Q: What is the target?

A: It is a DUF3168 domain-containing protein. The site lies mainly on its strands, with neighboring loops and a helix. Every structure and binding effect discussed here is predicted by computation, not measured in a laboratory.

Q: Here is the target sequence: MTDLIKYVDKFLKDIFEPYEADVYYQEADKEVIKLPYVVYDSQSDAISRVREDFVFTVHIWGHEADILIRDEASQKIKDYIKDGTLKTQCVPMTIAVDFIGRSDVPVEDQQIRVKEVRFRVRYYDM

And here is the starting minibinder: SKEKVKELIKELLKQLQVLHDNYIRELDRAIAREAERKRRSGGDDREAYRIQRREVKEIVEEQRRRLERFLERALRELRRAINS

Predicted starting complex, target first:
């Protein structure tokens, strides 16, 4: 759903704005971007004709020295999902949001850290 | 009192969240009933889908009425808190 992506894009950009981290959908241009930055994507499954589930995967890229930013931002995503902030921002869409989890993603460059955050948006098309 | 109004708004938002969660649960129950009806009919989903559409319409209309009643009550409570 195009409208859902717009809402999630704004949600992530608002969270990452204080860290001066650019937020990209699907891919970023590595040659012109600075750390930290965020890349996210989604995959969906039609559960029924009325419900579609979107799983969002967010990758927070940063220098190893910026670990506090990745930890704080990932916690903000979880907290705002838990307290209903994302759902409220998506009105009038009928959604429910579930936090799935977070993890560190191994990368070859020892000075680079990637944190993955995943959450599900259950969208009810009515 | 300012503090009483703040606490009332906090409680009203909590109640709104519960109302929404119950609505989502009702939608998921209708979806589950459709899946069971399809299974029992050997995979033919036409009748199961028609019933589910009716159930979803009813769930949406009931939620609209619940939200209207909630809003009316919330406004009365807020007026009392502001005037106290």

How do they meet?

A: The binder's first helix lies across the target's Ala96 and Tyr124, beside the positively charged Arg51 and Arg122. Its second helix reaches the target's Arg49 and Met126.

Q: Round 1 makes the binder mutations H20R, I24Y, L27V and D28E. What happens?

A: His20 hydrogen-bonds to the target's Ile95 backbone, Ile24 and Leu27 flank target Tyr124, and Asp28 forms salt bridges with target Arg51 and Arg122. The combination is predicted to be severely damaging. No reliable bound arrangement emerges, and no single mutation can be blamed. The parent sequence, meaning the best design so far, stays unchanged.

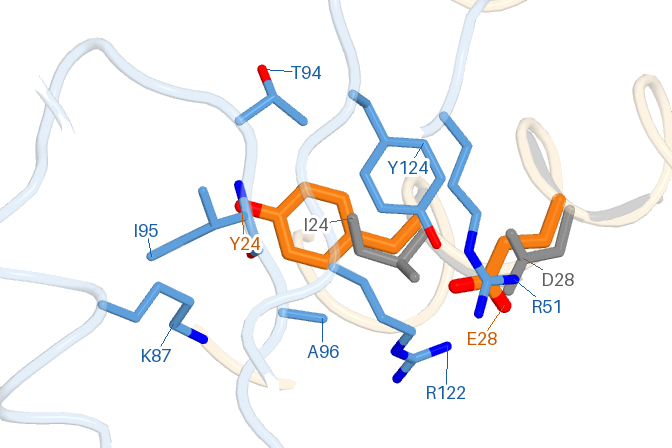
I24Y and D28E are overlaid on the parent's pose near target Arg51 and Tyr124, with old side chains gray, new ones orange and target residues blue. Throughout, dashed lines are the polar contacts of just the one model drawn; the discussion ignores those that don't recur across predictions.

Q: What about V56L in round 2?

A: Val56, on the second helix, rests against target Met126. The mutation is predicted to improve binding and is carried forward. Leucine keeps that contact and adds target Val50, probably because its extra length spans more hydrophobic surface.

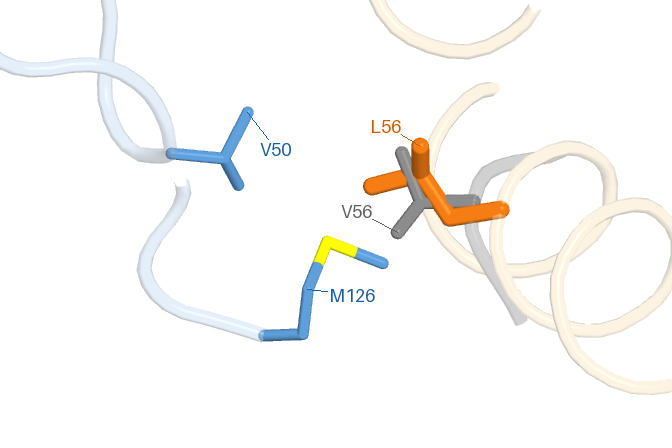
V56L is shown beside target Val50 and Met126.

Q: And I24N in round 3?

A: Ile24 nestles against target Ala96 and Tyr124. Asparagine is expected to hurt badly and is dropped. The binder has no dependable placement, plausibly because a polar amide is costly to bury against these largely nonpolar side chains.

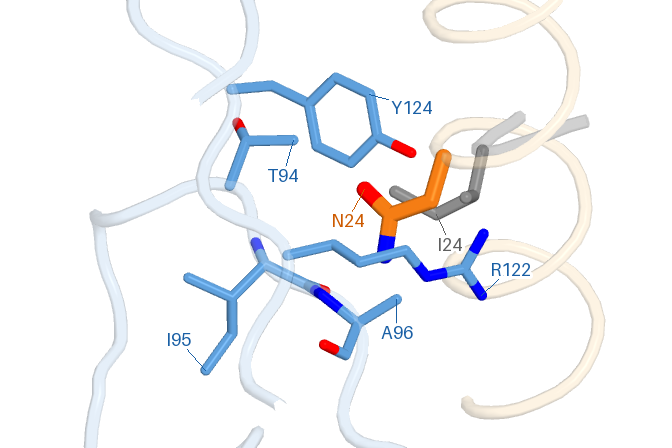
I24N is overlaid on the parent's pose near target Ala96 and Tyr124.

Q: Round 4 pairs Q17N with E58R. How does that fare?

A: Gln17 grazes target Lys82, Asp83, Gly84 and Lys87, while Glu58 has no lasting contact. The pair is predicted to be tolerated, with no clear gain, and is not kept. Asn17 hydrogen-bonds to the target's Asp83 backbone, and binder Asp21 gains a salt bridge to target Lys87. Why these bring no benefit is unclear.

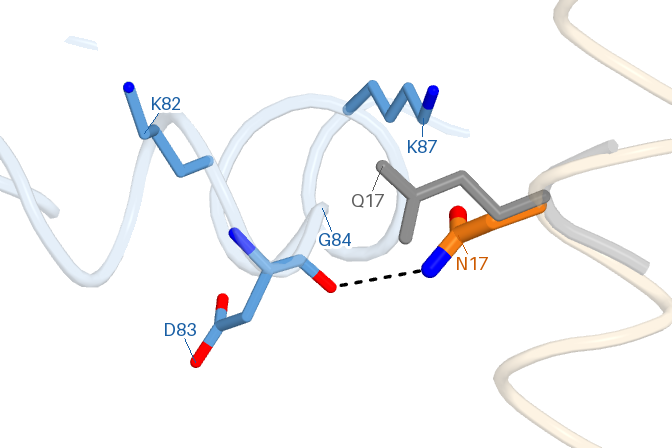
Q17N is shown near target Asp83 and Lys87.

Q: What does I24W do in round 5?

A: It replaces the isoleucine lying on target Ala96 and Tyr124, and is predicted to impair binding greatly, so Ile24 stays. No convincing complex forms. Tryptophan is hydrophobic, but its rings are probably too bulky here.

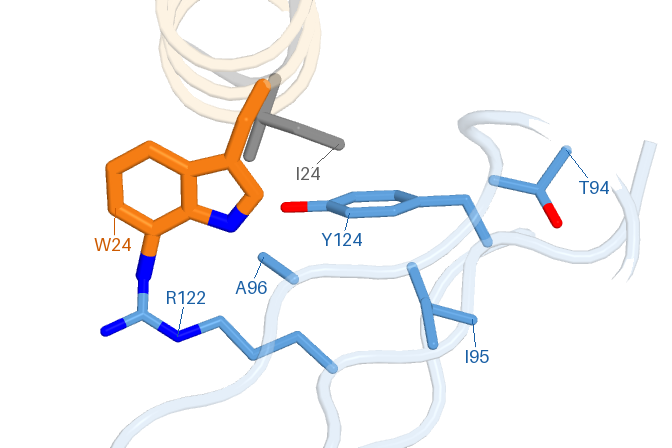
I24W is shown with target Ala96 and Tyr124.

Q: Round 6 combines Q17E, H20E, I31Y and D45N. What follows?

A: Gln17 and His20 sit by target Lys87, Ile31 contacts target Val50, Arg51 and Tyr124, and Asp45 pairs with target Arg49. The set is expected to hurt severely and is discarded. Its placement is uncertain; crowding at position 31 and losing Asp45's charge could both contribute.

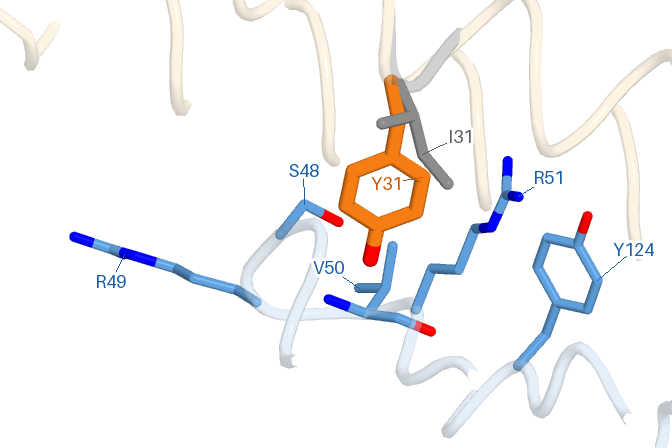
I31Y is overlaid on the parent's pose near target Val50, Arg51 and Tyr124.

Q: And round 7, with I24R and L27I?

A: Both original residues touch target Tyr124, and Leu27 also meets target Met126. The pair is predicted to be very damaging and is rejected. No clear interface remains. Burying arginine's charge is a likely problem, though branching at position 27 may matter too.

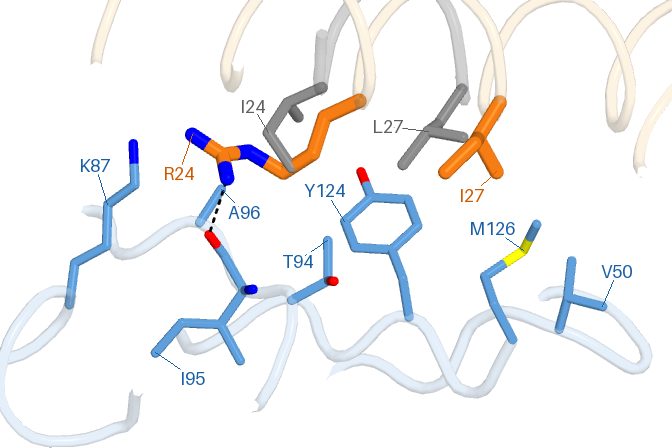
I24R and L27I are shown near target Ala96, Tyr124 and Met126.

Q: Round 8 brings Y23D, I24T, L27N and Q52E. What is predicted?

A: Tyr23 skims target Thr94 and Met126, Gln52 skims target Val50, and Ile24 and Leu27 cover target Tyr124. These mutations are predicted to impair binding sharply, so the parent sequence stands. The binder finds no settled position, presumably because much of its hydrophobic face turns polar.

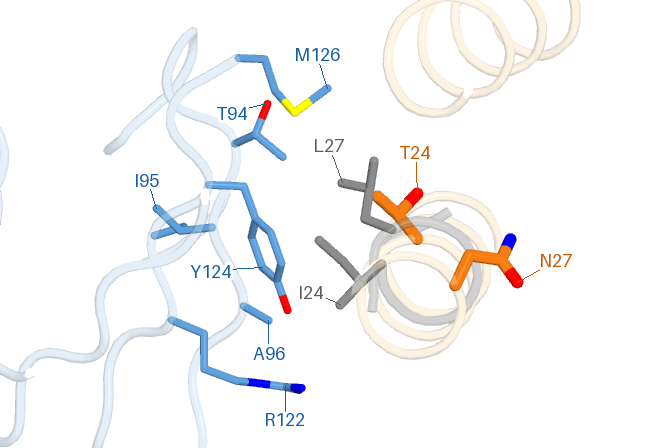
L27N and I24T are overlaid on the parent's pose near target Ala96, Tyr124 and Met126.

Q: How about Q17E, Y23L, L27Y and L56A in round 9?

A: Gln17 and Tyr23 touch the target only lightly, whereas Leu27 and Leu56 press against its Met126. The group is expected to hurt greatly and is left behind. New contacts cannot be assigned, but Tyr27 may crowd the interface while Ala56 leaves a gap.

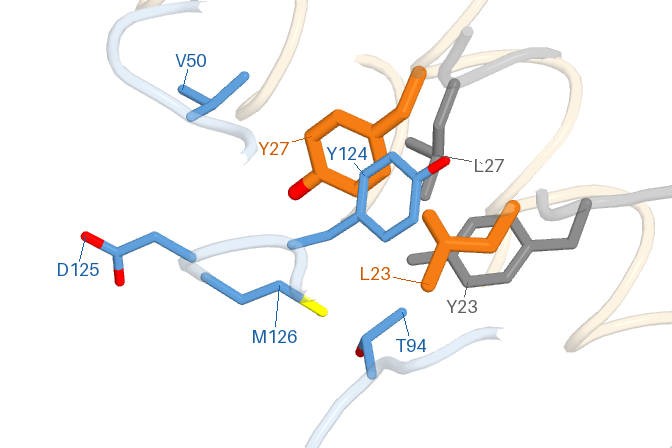
L27Y and Y23L are shown near target Thr94, Tyr124 and Met126.

Q: Round 10 is I31E alone. How does it do?

A: Ile31 lies against target Val50, Arg51 and Tyr124. Glutamate is predicted to be highly damaging, so isoleucine remains. Despite the nearby positive charge, no reliable complex appears. The position seems to need nonpolar packing, which even arginine's carbon stem can offer.

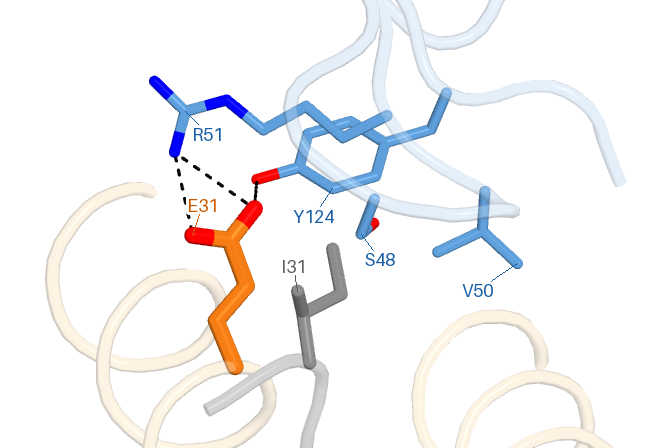
I31E is shown beside target Val50, Arg51 and Tyr124.

Q: What of L8A, L13K, R25D and R54E in round 11?

A: Arg54 is on the second helix, the others are on the first, and none consistently touches the target. Together the mutations are predicted to be advantageous, and all enter the parent sequence. The new residues make no steady contact either, and Leu56 loses target Met126, so contacts do not explain the gain.

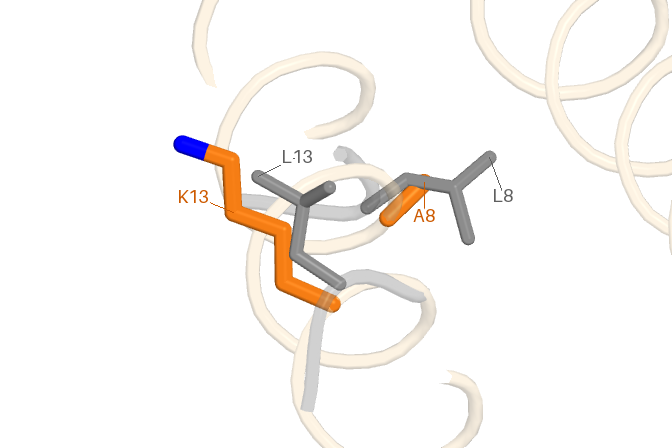
L8A and L13K are shown, with no target residue close enough to draw.

Q: And Q52F in round 12?

A: Gln52 just brushes target Val50. Phenylalanine is expected to make little difference and is not adopted. It settles onto that valine while binder Leu56 shifts from there to target Met126, so one contact may simply replace another.

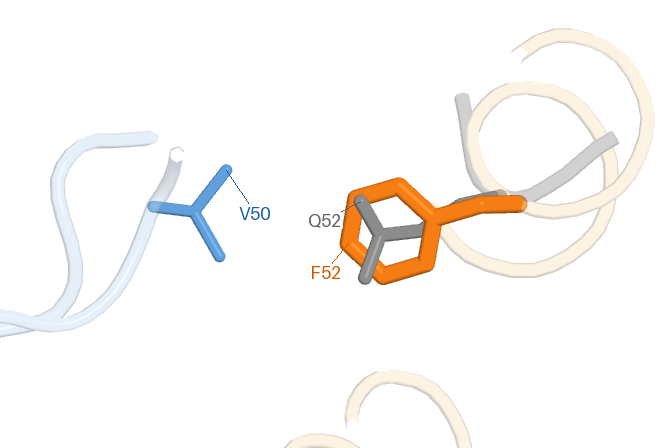
Q52F is shown beside target Val50.

Q: Round 13 has Y23F, I24W, D28N and L56I. What happens?

A: Tyr23 grazes target Thr94, Ile24 meets target Ala96, and Leu56 meets target Val50. Asp28 hydrogen-bonds to target Tyr124 besides forming its salt bridges. The set is predicted to impair binding severely and is dropped. No trustworthy arrangement results. I24W alone could account for that, and neutralizing Asp28 may add to it.

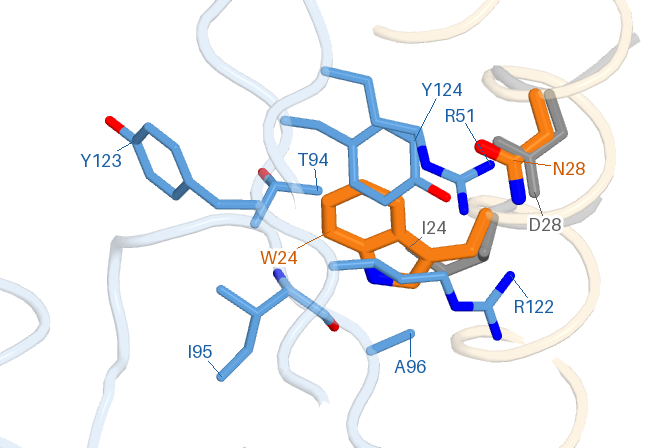
I24W and D28N are overlaid on the parent's pose near target Arg51, Arg122 and Tyr124.

Q: What about I24M in round 14?

A: Ile24 still sits on target Ala96 and Tyr124. Methionine is expected to hurt badly and is not kept. The binder loses its defined placement although methionine is nonpolar and similar in size, suggesting that isoleucine's compact, branched shape matters.

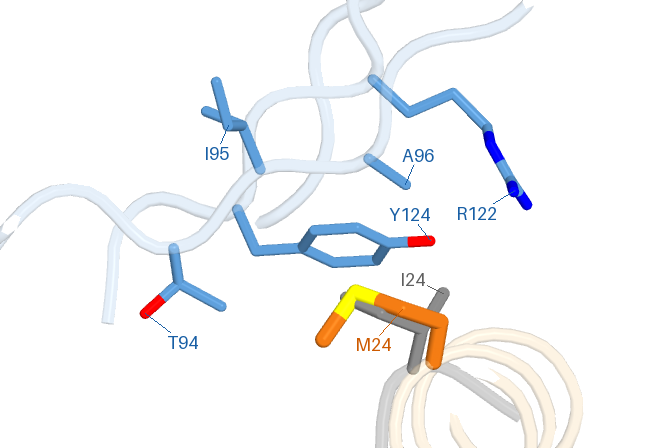
I24M is shown with target Ala96 and Tyr124.

Q: Round 15 pairs L16R with Q17N. How does that go?

A: Leu16 has no stable contact, and Gln17 lightly touches target Gly84 and Lys87. The pair is expected to help, and both join the parent sequence. Arg16 lies against target Thr88. Asn17 hydrogen-bonds to the target's Asp83 backbone and contacts its Lys87, which gains a salt bridge from binder Asp21. Extending the interface along this target helix probably helps. Q17N also appears in the neutral round 4, but the background differs, so neither mutation earns sole credit.

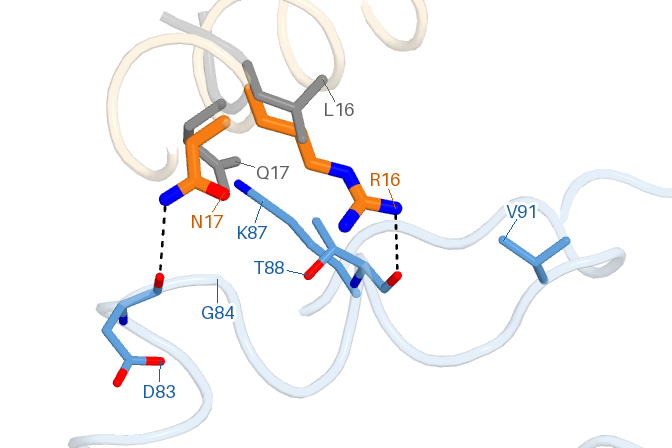
Q17N and L16R are shown near target Asp83, Lys87 and Thr88.

Q: And Y23F, D28E, I31K and L56F in round 16?

A: Tyr23 rests on target Thr94, Asp28 and Ile31 engage target Arg51 and Tyr124, and Leu56 covers target Val50. The combination is predicted to be strongly damaging and is discarded. The interface is unresolved. Lysine may be repelled by target Arg51, and glutamate may be too long to reproduce Asp28's geometry.

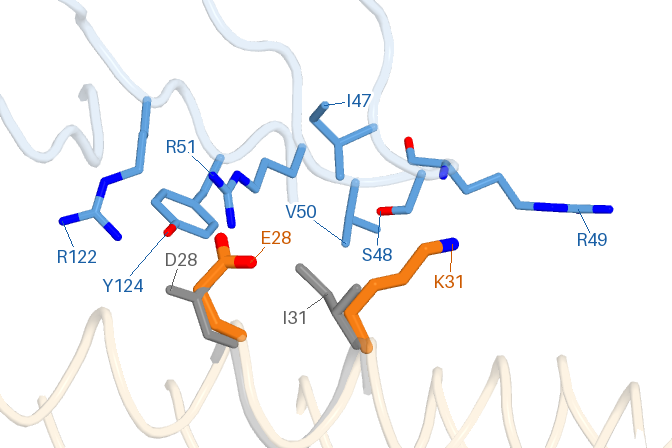
D28E and I31K are overlaid on the parent's pose near target Arg51, Arg122 and Tyr124.

Q: Round 17 makes Y23L, D45E, Y49A and L56P. What is the result?

A: Tyr23 contacts target Thr94, binder Asp45 and Tyr49 hold target Arg49, and Leu56 touches target Val50. This set is predicted to impair binding greatly and is not retained. Leu23 keeps its partner, but Glu45 loses the salt bridge, Ala49 scarcely reaches the arginine, and Pro56 switches to target Met126. Releasing the arginine and putting proline in a helix are both plausible causes.

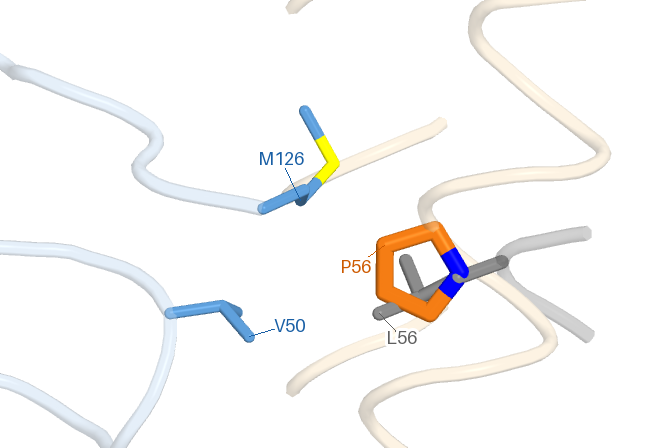
L56P is shown near target Val50 and Met126.

Q: Which design is best overall?

A: The round 15 design, carrying L8A, L13K, L16R, Q17N, R25D, R54E and V56L. Together these are predicted to improve binding greatly over the start, with a confidently modelled interface.

Its sequence is: SKEKVKEAIKELKKQRNVLHDNYIDELDRAIAREAERKRRSGGDDREAYRIQREELKEIVEEQRRRLERFLERALRELRRAINS

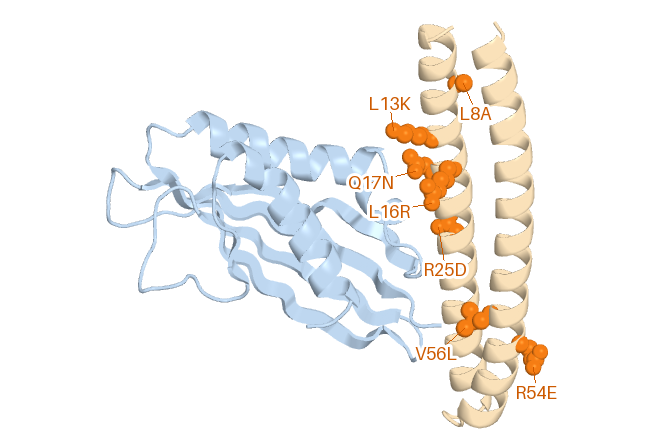
The final complex shows the target in pale blue and the binder in pale orange, with side chains changed from the start as orange spheres.

Q: What does this target want from a binder?

A: The predictions favor an aliphatic ridge of Ile24, Leu27 and Ile31 around target Tyr124. Single mutations give the clearest evidence: position 24 disfavors asparagine, tryptophan and even methionine, and position 31 disfavors glutamate.

Around that ridge, the favored designs keep Asp28 against target Arg51 and Arg122, His20 at the target's Ile95 backbone, and Asp45 and Tyr49 on target Arg49, although these change only in combinations. At the edges, the predictions favor Leu56 reaching target Val50, and Arg16 with Asn17 along the target helix. They argue against polar, charged or bulky replacements in the ridge and, less directly, against altering those acidic partners or placing proline in the second helix.